A binder for this site on a PUM-HD domain-containing protein from Oryza had to cover exposed tryptophan and leucine side chains while accommodating the acidic residues and arginines around them. Burying nonpolar surface is generally favorable, but taking water away from a charge is costly unless a polar partner replaces it. The binder set against this largely helical face was a nanobody.

Target sequence: MMVMRLKGLMVMMSCQKYGSNVIEKCLTFGSIHDRLVIAADITGAGEDQILMMMMDEHGNYMIQKMLETIADEWVVDLIVTVVNRNFFRLIHNIHGRHVLARLQIMLAARERRRLLALLTPPLDYMG

Starting nanobody: DVQLVESGGGLVQPGGSLRLSCAASESSFSAYSWAWYRQGPGEQRELVAVISTRGSPTYADSVKGRFTISRDNAKNMVYLLMSNLRPEDTAVYYCNRVGNDPWGQGTQVTVSS

The predicted pose of the binder on its target:
Amino acid sequence: MMVMRLKGLMVMMSCQKYGSNVIEKCLTFGSIHDRLVIAADITGAGEDQILMMMMDEHGNYMIQKMLETIADEWVVDLIVTVVNRNFFRLIHNIHGRHVLARLQIMLAARERRRLLALLTPPLDYMG
Amino acid sequence: DVQLVESGGGLVQPGGSLRLSCAASESSFSAYSWAWYRQGPGEQRELVAVISTRGSPTYADSVKGRFTISRDNAKNMVYLLMSNLRPEDTAVYYCNRVGNDPWGQGTQVTVSS
Repeated sequence: MMVMRLKGLMVMMSCQKYGSNVIEKCLTFGSIHDRLVIAADITGAGEDQILMMMMDEHGNYMIQKMLETIADEWVVDLIVTVVNRNFFRLIHNIHGRHVLARLQIMLAARERRRLLALLTPPLDYMG
Repeated sequence: DVQLVESGGGLVQPGGSLRLSCAASESSFSAYSWAWYRQGPGEQRELVAVISTRGSPTYADSVKGRFTISRDNAKNMVYLLMSNLRPEDTAVYYCNRVGNDPWGQGTQVTVSS
């Protein structure tokens, strides 16, 4: 994937009809490196730009796709931060509500996995 | 308002090591992921490493195995231990809370024989 040619442009492209399809394909079919470059570019644009994506008719799907395809904890941490600081704006925007719903599902799944891990001692503790 | 102070940069030979420090005046430091970025001359700022709220690190491929990110929540500090430095690591290094818009002044790292 040629994600390096799109550096600096990914927020703008994620909010366009055809550009968002390109970014989606990079997230879905790209390497772990490609996904990191995309995440770094979008997060490097700052909280205001991420909020704008969450409330955009194309960008909100891209935020959801990032949450689906990038396993790294720091990505979820960032999305939670933006959501917490802007909750009332997001709940009153139809696109924002889609992001909120997806995040709630993901956080519930992560919490269930975390609780299950606490009930199963690590092998190091058993030895 | 200046809330980020990077330090620890300098001139080193290839193969050398440096430890960068980032002092953050963030009241909720432990609630955020923190990252190191770098920017070479004429280049865009690029992500180098991120450390999550739970201490899980992520590294760019170019530094994996050579750099180690860490955090100290008690002191509001983020660190980057850089080993086996190469000329292409020459850049101004910045720390930031992931997603934050304002940047500090950064710290210059120069790797030159």

Nothing was measured at the bench: all structures and effects on binding came from a model. Numbering is sequential along each chain and follows no antibody scheme.

In the starting model, the nanobody's Ser33, Val50, Ser52 and Val98 gathered around target Trp74, while CDR1 and CDR2 offered hydrogen bonds to the nearby acids. Each mutant was made from the template, meaning the best design so far, which at first was this starting nanobody.

The first mutant had asparagine in place of Ser33 and histidine in place of Thr53, and it was a far poorer predicted binder. Ser33 in CDR1 and Thr53 in CDR2 had both hydrogen-bonded to target Asp77, with the serine also resting against target Trp74. The mutant could not be placed reliably. Larger polar groups may not have fitted around the carboxylate, but neither edit could be blamed alone.

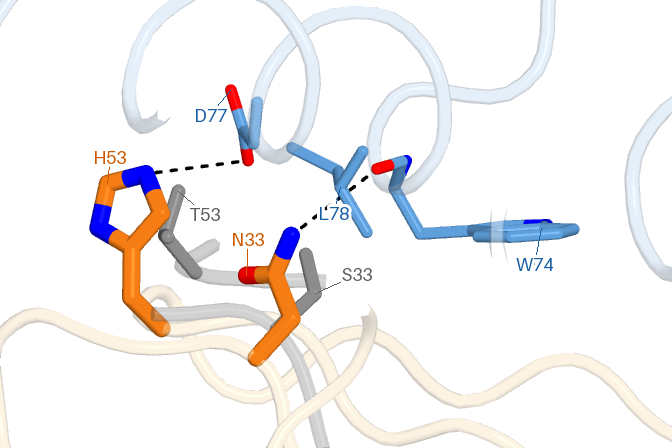
Asparagine in place of Ser33 and histidine in place of Thr53, with old side chains gray, new ones orange, and target Trp74, Asp77 and Leu78 blue. Throughout, dashed lines are the polar contacts of just the one model drawn; the text follows the consensus of the predictions, so the two can differ.

Isoleucine in place of Ser52, with glutamate in place of Arg54, was predicted to be very harmful. Both CDR2 residues had engaged target Glu73, the serine by a hydrogen bond and the arginine by a salt bridge. No dependable pose emerged, plausibly because the pair removed a hydroxyl and set one acid against another.

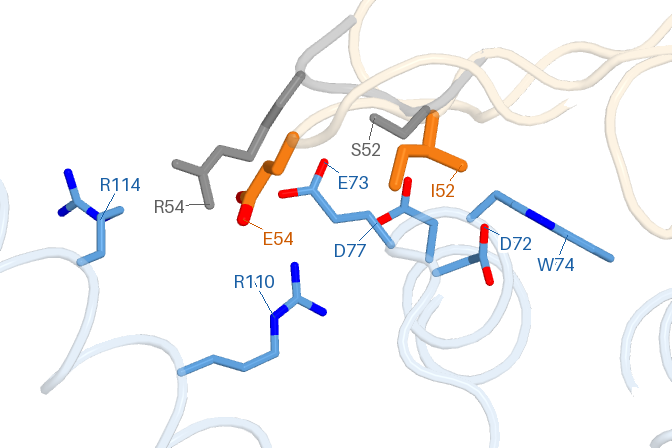
Isoleucine in place of Ser52 and glutamate in place of Arg54, overlaid on the template's pose near target Glu73, Trp74 and Arg110.

Alanine in place of Ser33 and glycine in place of Arg54 gave a much poorer predicted binder. These smaller residues could supply neither the hydrogen bond to target Asp77 nor the salt bridge to target Glu73, and glycine may also have loosened CDR2. The modelled complex was too uncertain to distinguish these possibilities.

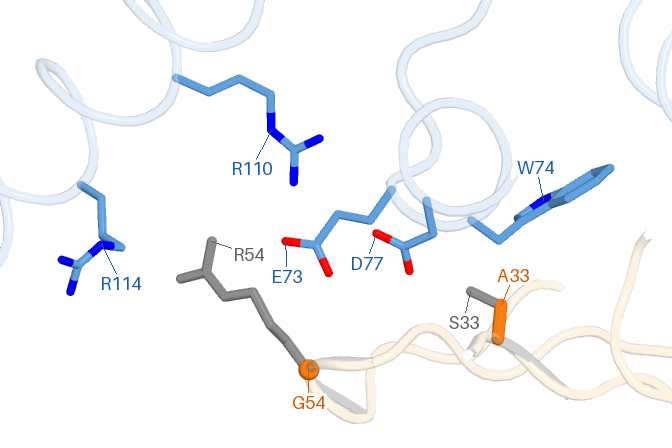
Alanine in place of Ser33 and glycine in place of Arg54, overlaid on the template's pose near target Glu73, Trp74 and Asp77.

In CDR3, proline in place of Val98 together with asparagine in place of Asp101 was predicted to be harmful. Val98 had lain against target Trp74 and Leu78, whereas Asp101 only grazed target Ala45. The new contacts could not be trusted, but proline may have bent the loop away from that nonpolar patch.

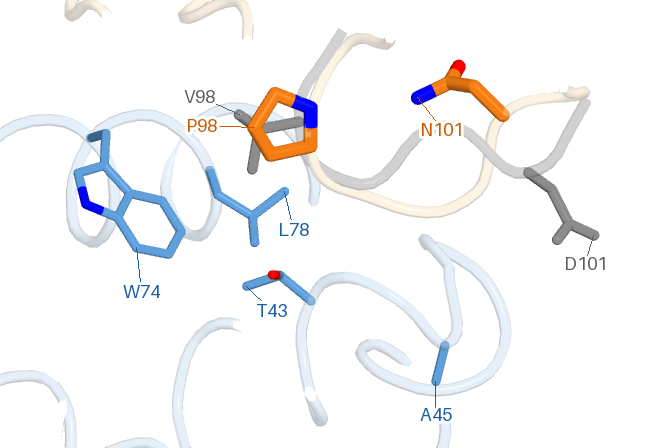
Proline in place of Val98 and asparagine in place of Asp101, overlaid on the template's pose near target Ala45, Trp74 and Leu78.

A mutant with aspartate in place of Ser56 and histidine in place of Arg97 was a far poorer predicted binder. Ser56 in CDR2 had brushed target Glu73, and Arg97 in CDR3 had sat near the like charge of target Arg85. No clear binding mode remained. Any relief of that repulsion was perhaps outweighed by a new acid beside Glu73, or by losing some other role of the arginine.

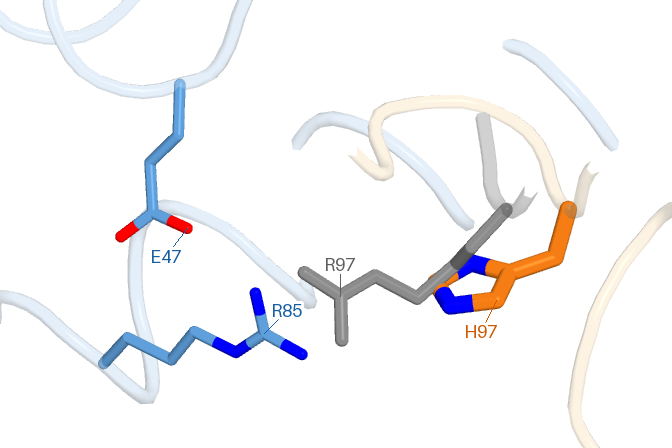
Histidine in place of Arg97, with target Glu47 and Arg85.

Aspartate in place of Ser33, combined with threonine in place of Ser52, was predicted to be strongly harmful. The serines had hydrogen-bonded to target Asp77 and Glu73, respectively. Threonine kept a hydroxyl but added bulk, while aspartate would have faced the negative charge of Asp77. Repulsion was a reasonable suspect, although there was no reliable structure to confirm it.

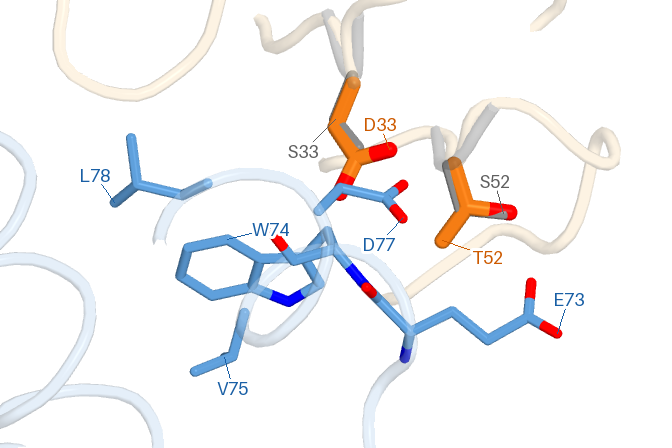
Aspartate in place of Ser33 and threonine in place of Ser52, overlaid on the template's pose near target Glu73, Trp74 and Asp77.

On its own, methionine in place of Thr58 made a poorer predicted binder. This CDR2 threonine had touched target Leu36 and hydrogen-bonded to target Asp72. The mutant's placement was uncertain, but a flexible side chain with no hydroxyl may have been a worse match for this partly polar spot.

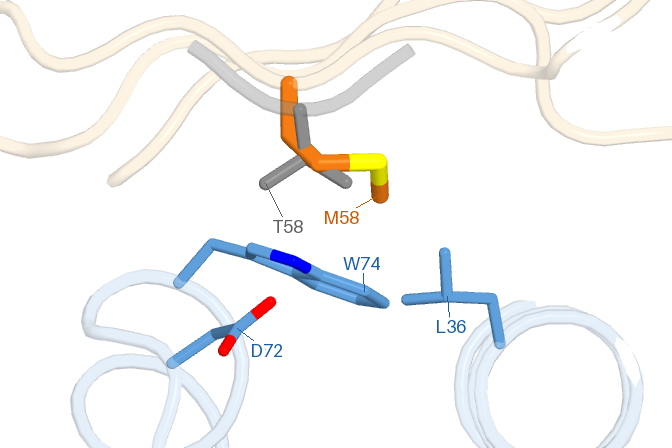
Methionine in place of Thr58, with target Leu36, Asp72 and Trp74.

Lysine in place of Ser56, with asparagine in place of Asp101, was predicted to be very helpful, and this mutant became the template. The contacts hardly explained the gain. Lysine skimmed target Glu73 as serine had, and asparagine added only a faint touch of target Gly46 to that of Ala45. Both edits made the nanobody more positive, which may have suited the acidic surroundings. Neither could take sole credit, since the same asparagine had previously appeared only alongside proline at position 98.

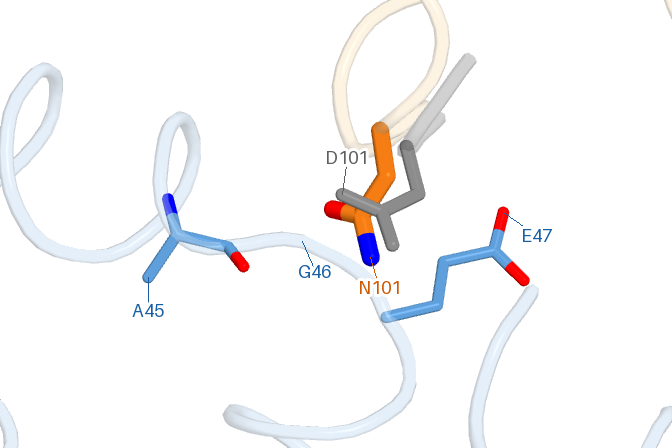
Asparagine in place of Asp101, with target Ala45, Gly46 and Glu47.

With aspartate in place of Gly99 and tyrosine in place of Asn101, the nanobody became a much poorer predicted binder. Gly99 in CDR3 had joined target Glu47 through a hydrogen bond between their backbones, and Asn101 had lightly met target Ala45 and Gly46. The model found no convincing arrangement. An acid beside Glu47, or added bulk where the chains ran close, could have been responsible.

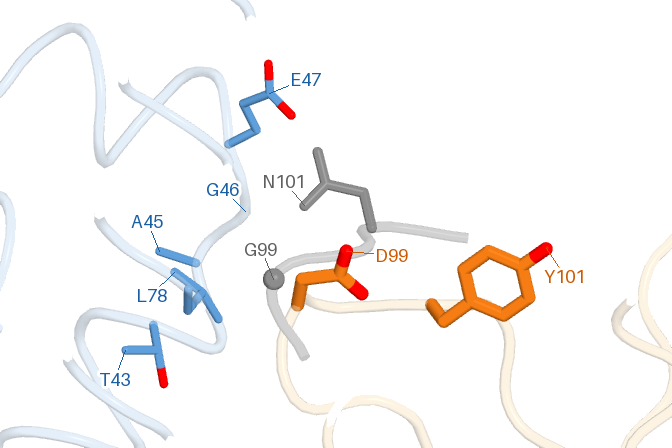
Aspartate in place of Gly99 and tyrosine in place of Asn101, with target Ala45, Gly46 and Glu47.

Proline in place of Val50 yielded a better predicted binder and was carried into the template with Lys56 and Asn101. At the start of CDR2, proline leaned on target Trp74 as valine had. Elsewhere, the nanobody's Arg54 stopped packing against target Glu73 and came near target Arg114, which offered no obvious advantage. The proline ring may have fitted the indole better or steadied the loop, but the contacts left the reason open.

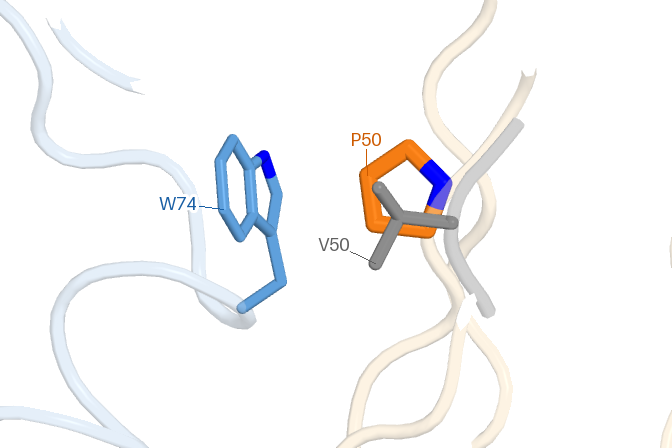
Proline in place of Val50, with target Trp74.

Arginine in place of Ser33 was predicted to be highly harmful. The serine had sat against target Trp74 while bonding to target Asp77. Arginine could in principle pair with that acid, yet no credible complex resulted, suggesting that a complementary charge could not make up for excess length.

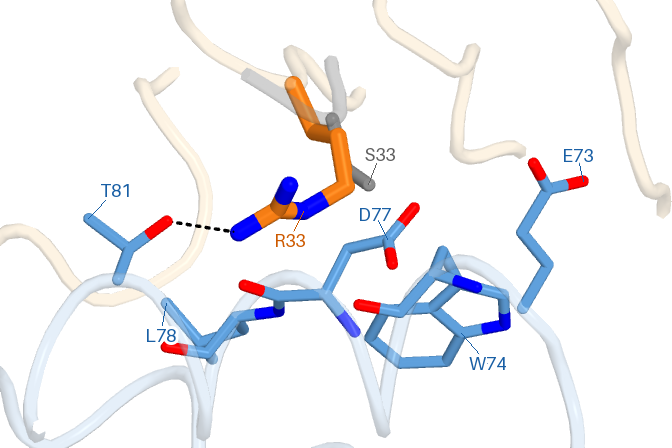
Arginine in place of Ser33, with target Glu73, Trp74, Asp77 and Thr81.

The mutant bearing isoleucine in place of Ser33 was a far poorer predicted binder. A nonpolar side chain might have suited target Trp74, but it could not replace the serine's hydrogen bond to target Asp77. With the pose unresolved, a likely reading was that the branched hydrocarbon crowded a carboxylate it could not satisfy.

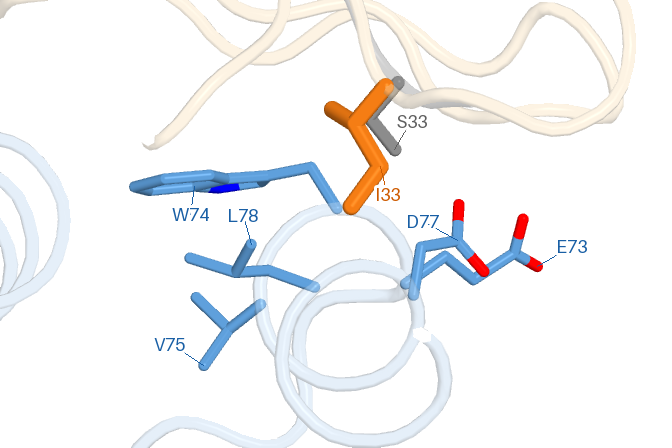
Isoleucine in place of Ser33, overlaid on the template's pose near target Trp74, Asp77 and Leu78.

Valine in place of Thr53 and leucine in place of Tyr59 were together predicted to be harmless, with no gain, so the template stayed. Valine lost the side-chain hydrogen bond to target Asp77 but kept the backbone hydrogen bond and the packing. Further along CDR2, leucine made only glancing contact with target Leu36, as tyrosine had. Because valine resembles threonine in shape, fit and backbone position appeared to matter more at position 53 than the hydroxyl.

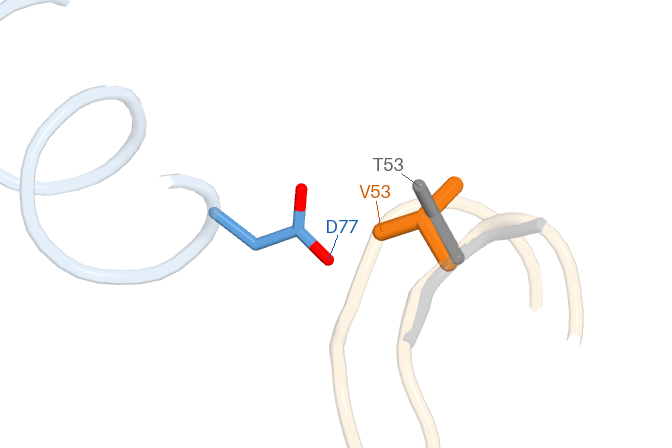
Valine in place of Thr53, with target Asp77.

Tyrosine in place of Thr58 left predicted binding about the same and was not kept. In this template, Thr58 only just reached target Leu36, Asp72 and Trp74. Tyrosine settled against Asp72 and Trp74 and hydrogen-bonded to the backbone of target Glu73. The added contacts brought no clear benefit, perhaps because ordering and desolvating the side chain offset them.

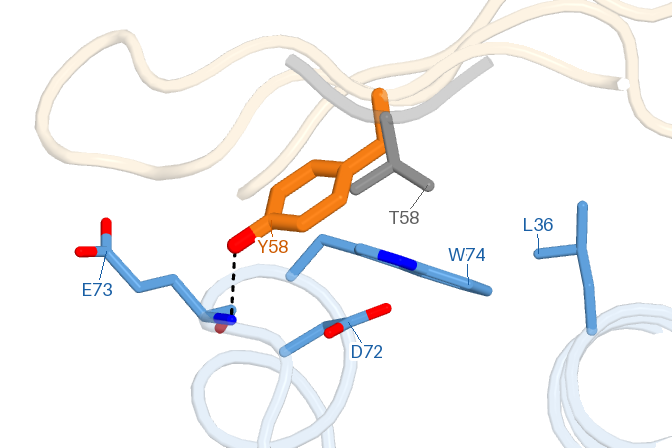
Tyrosine in place of Thr58, with target Leu36, Asp72, Glu73 and Trp74.

Aspartate in place of Val98 was predicted to be severely harmful. Valine had covered target Trp74 and Leu78, and the mutant had no well-defined position on the target. Burying a carboxylate against those nonpolar side chains would probably have cost hydration and returned little.

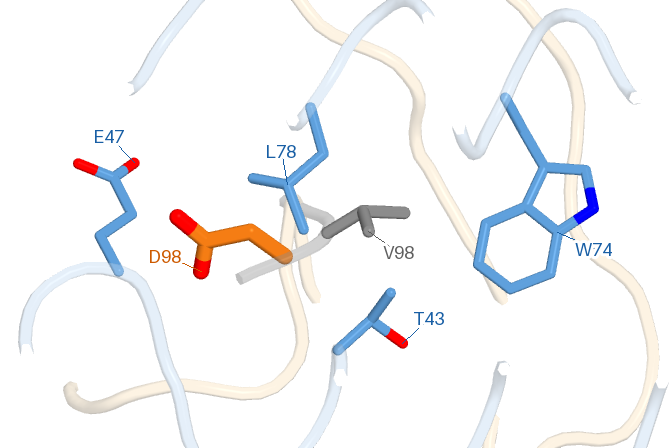
Aspartate in place of Val98, overlaid on the template's pose near target Glu47, Trp74 and Leu78.

Putting tryptophan in place of Ser33 produced a much poorer predicted binder. No trustworthy contacts replaced those of the serine with target Trp74 and Asp77, and the indole was probably too large. Every replacement tried here had removed the small hydroxyl side chain, and all had fared badly, although alanine, asparagine and aspartate were tested only alongside other edits.

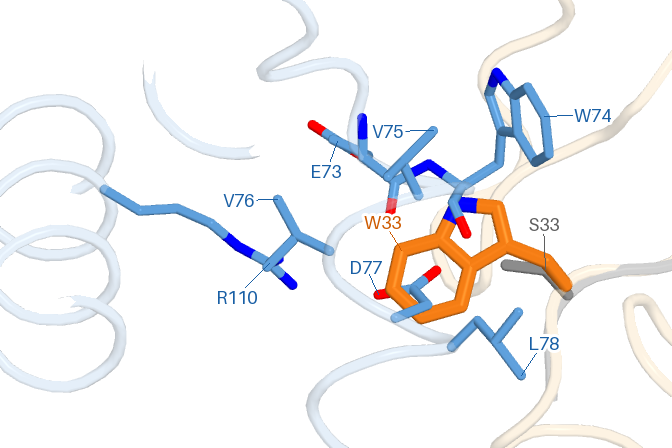
Tryptophan in place of Ser33, overlaid on the template's pose near target Glu73, Trp74, Asp77 and Leu78.

The best design overall carried proline in place of Val50, lysine in place of Ser56 and asparagine in place of Asp101. It was a far better predicted binder than the starting nanobody, and its interface was modelled with confidence.

Final nanobody: DVQLVESGGGLVQPGGSLRLSCAASESSFSAYSWAWYRQGPGEQRELVAPISTRGKPTYADSVKGRFTISRDNAKNMVYLLMSNLRPEDTAVYYCNRVGNNPWGQGTQVTVSS

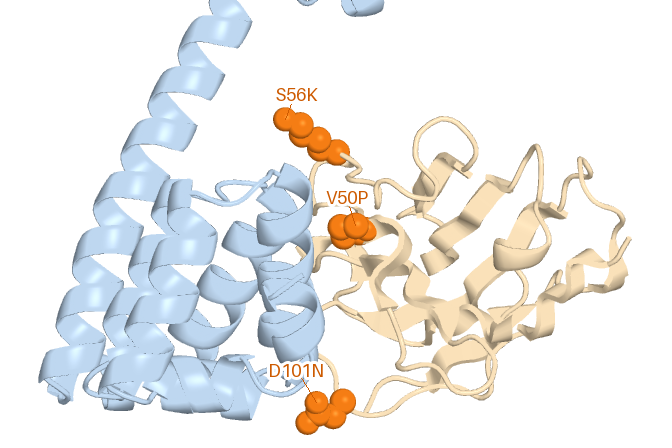
The whole final complex, with the target pale blue, the nanobody pale orange and the side chains that differ from the start as orange spheres.

The predictions favored a nonpolar surround for target Trp74, supplied by the nanobody's Leu47, Pro50 and Val98, with Val98 also covering target Leu78. Beside it they favored small hydrogen-bonding residues: Ser33 for target Asp77 and, on evidence from paired edits only, Ser52 for target Glu73. Binder position 53 accepted threonine or valine with its backbone bond intact, and position 58 accepted threonine or tyrosine. Gly99 held the backbone of target Glu47, while Tyr32, which was never varied, met target Thr81 and Arg85.

At the rim, the predictions favored Lys56 and Asn101 as a pair. In the final model Lys56 lay against target Glu73 and Arg97 formed a salt bridge with target Glu47, whereas Arg54 no longer had its original salt bridge. The clearest things to avoid for predicted binding were bulk at binder position 33 and an acid at 98, followed by methionine at 58. New acids at positions 33, 54, 56 and 99 also looked unfavorable, though each came with a second edit.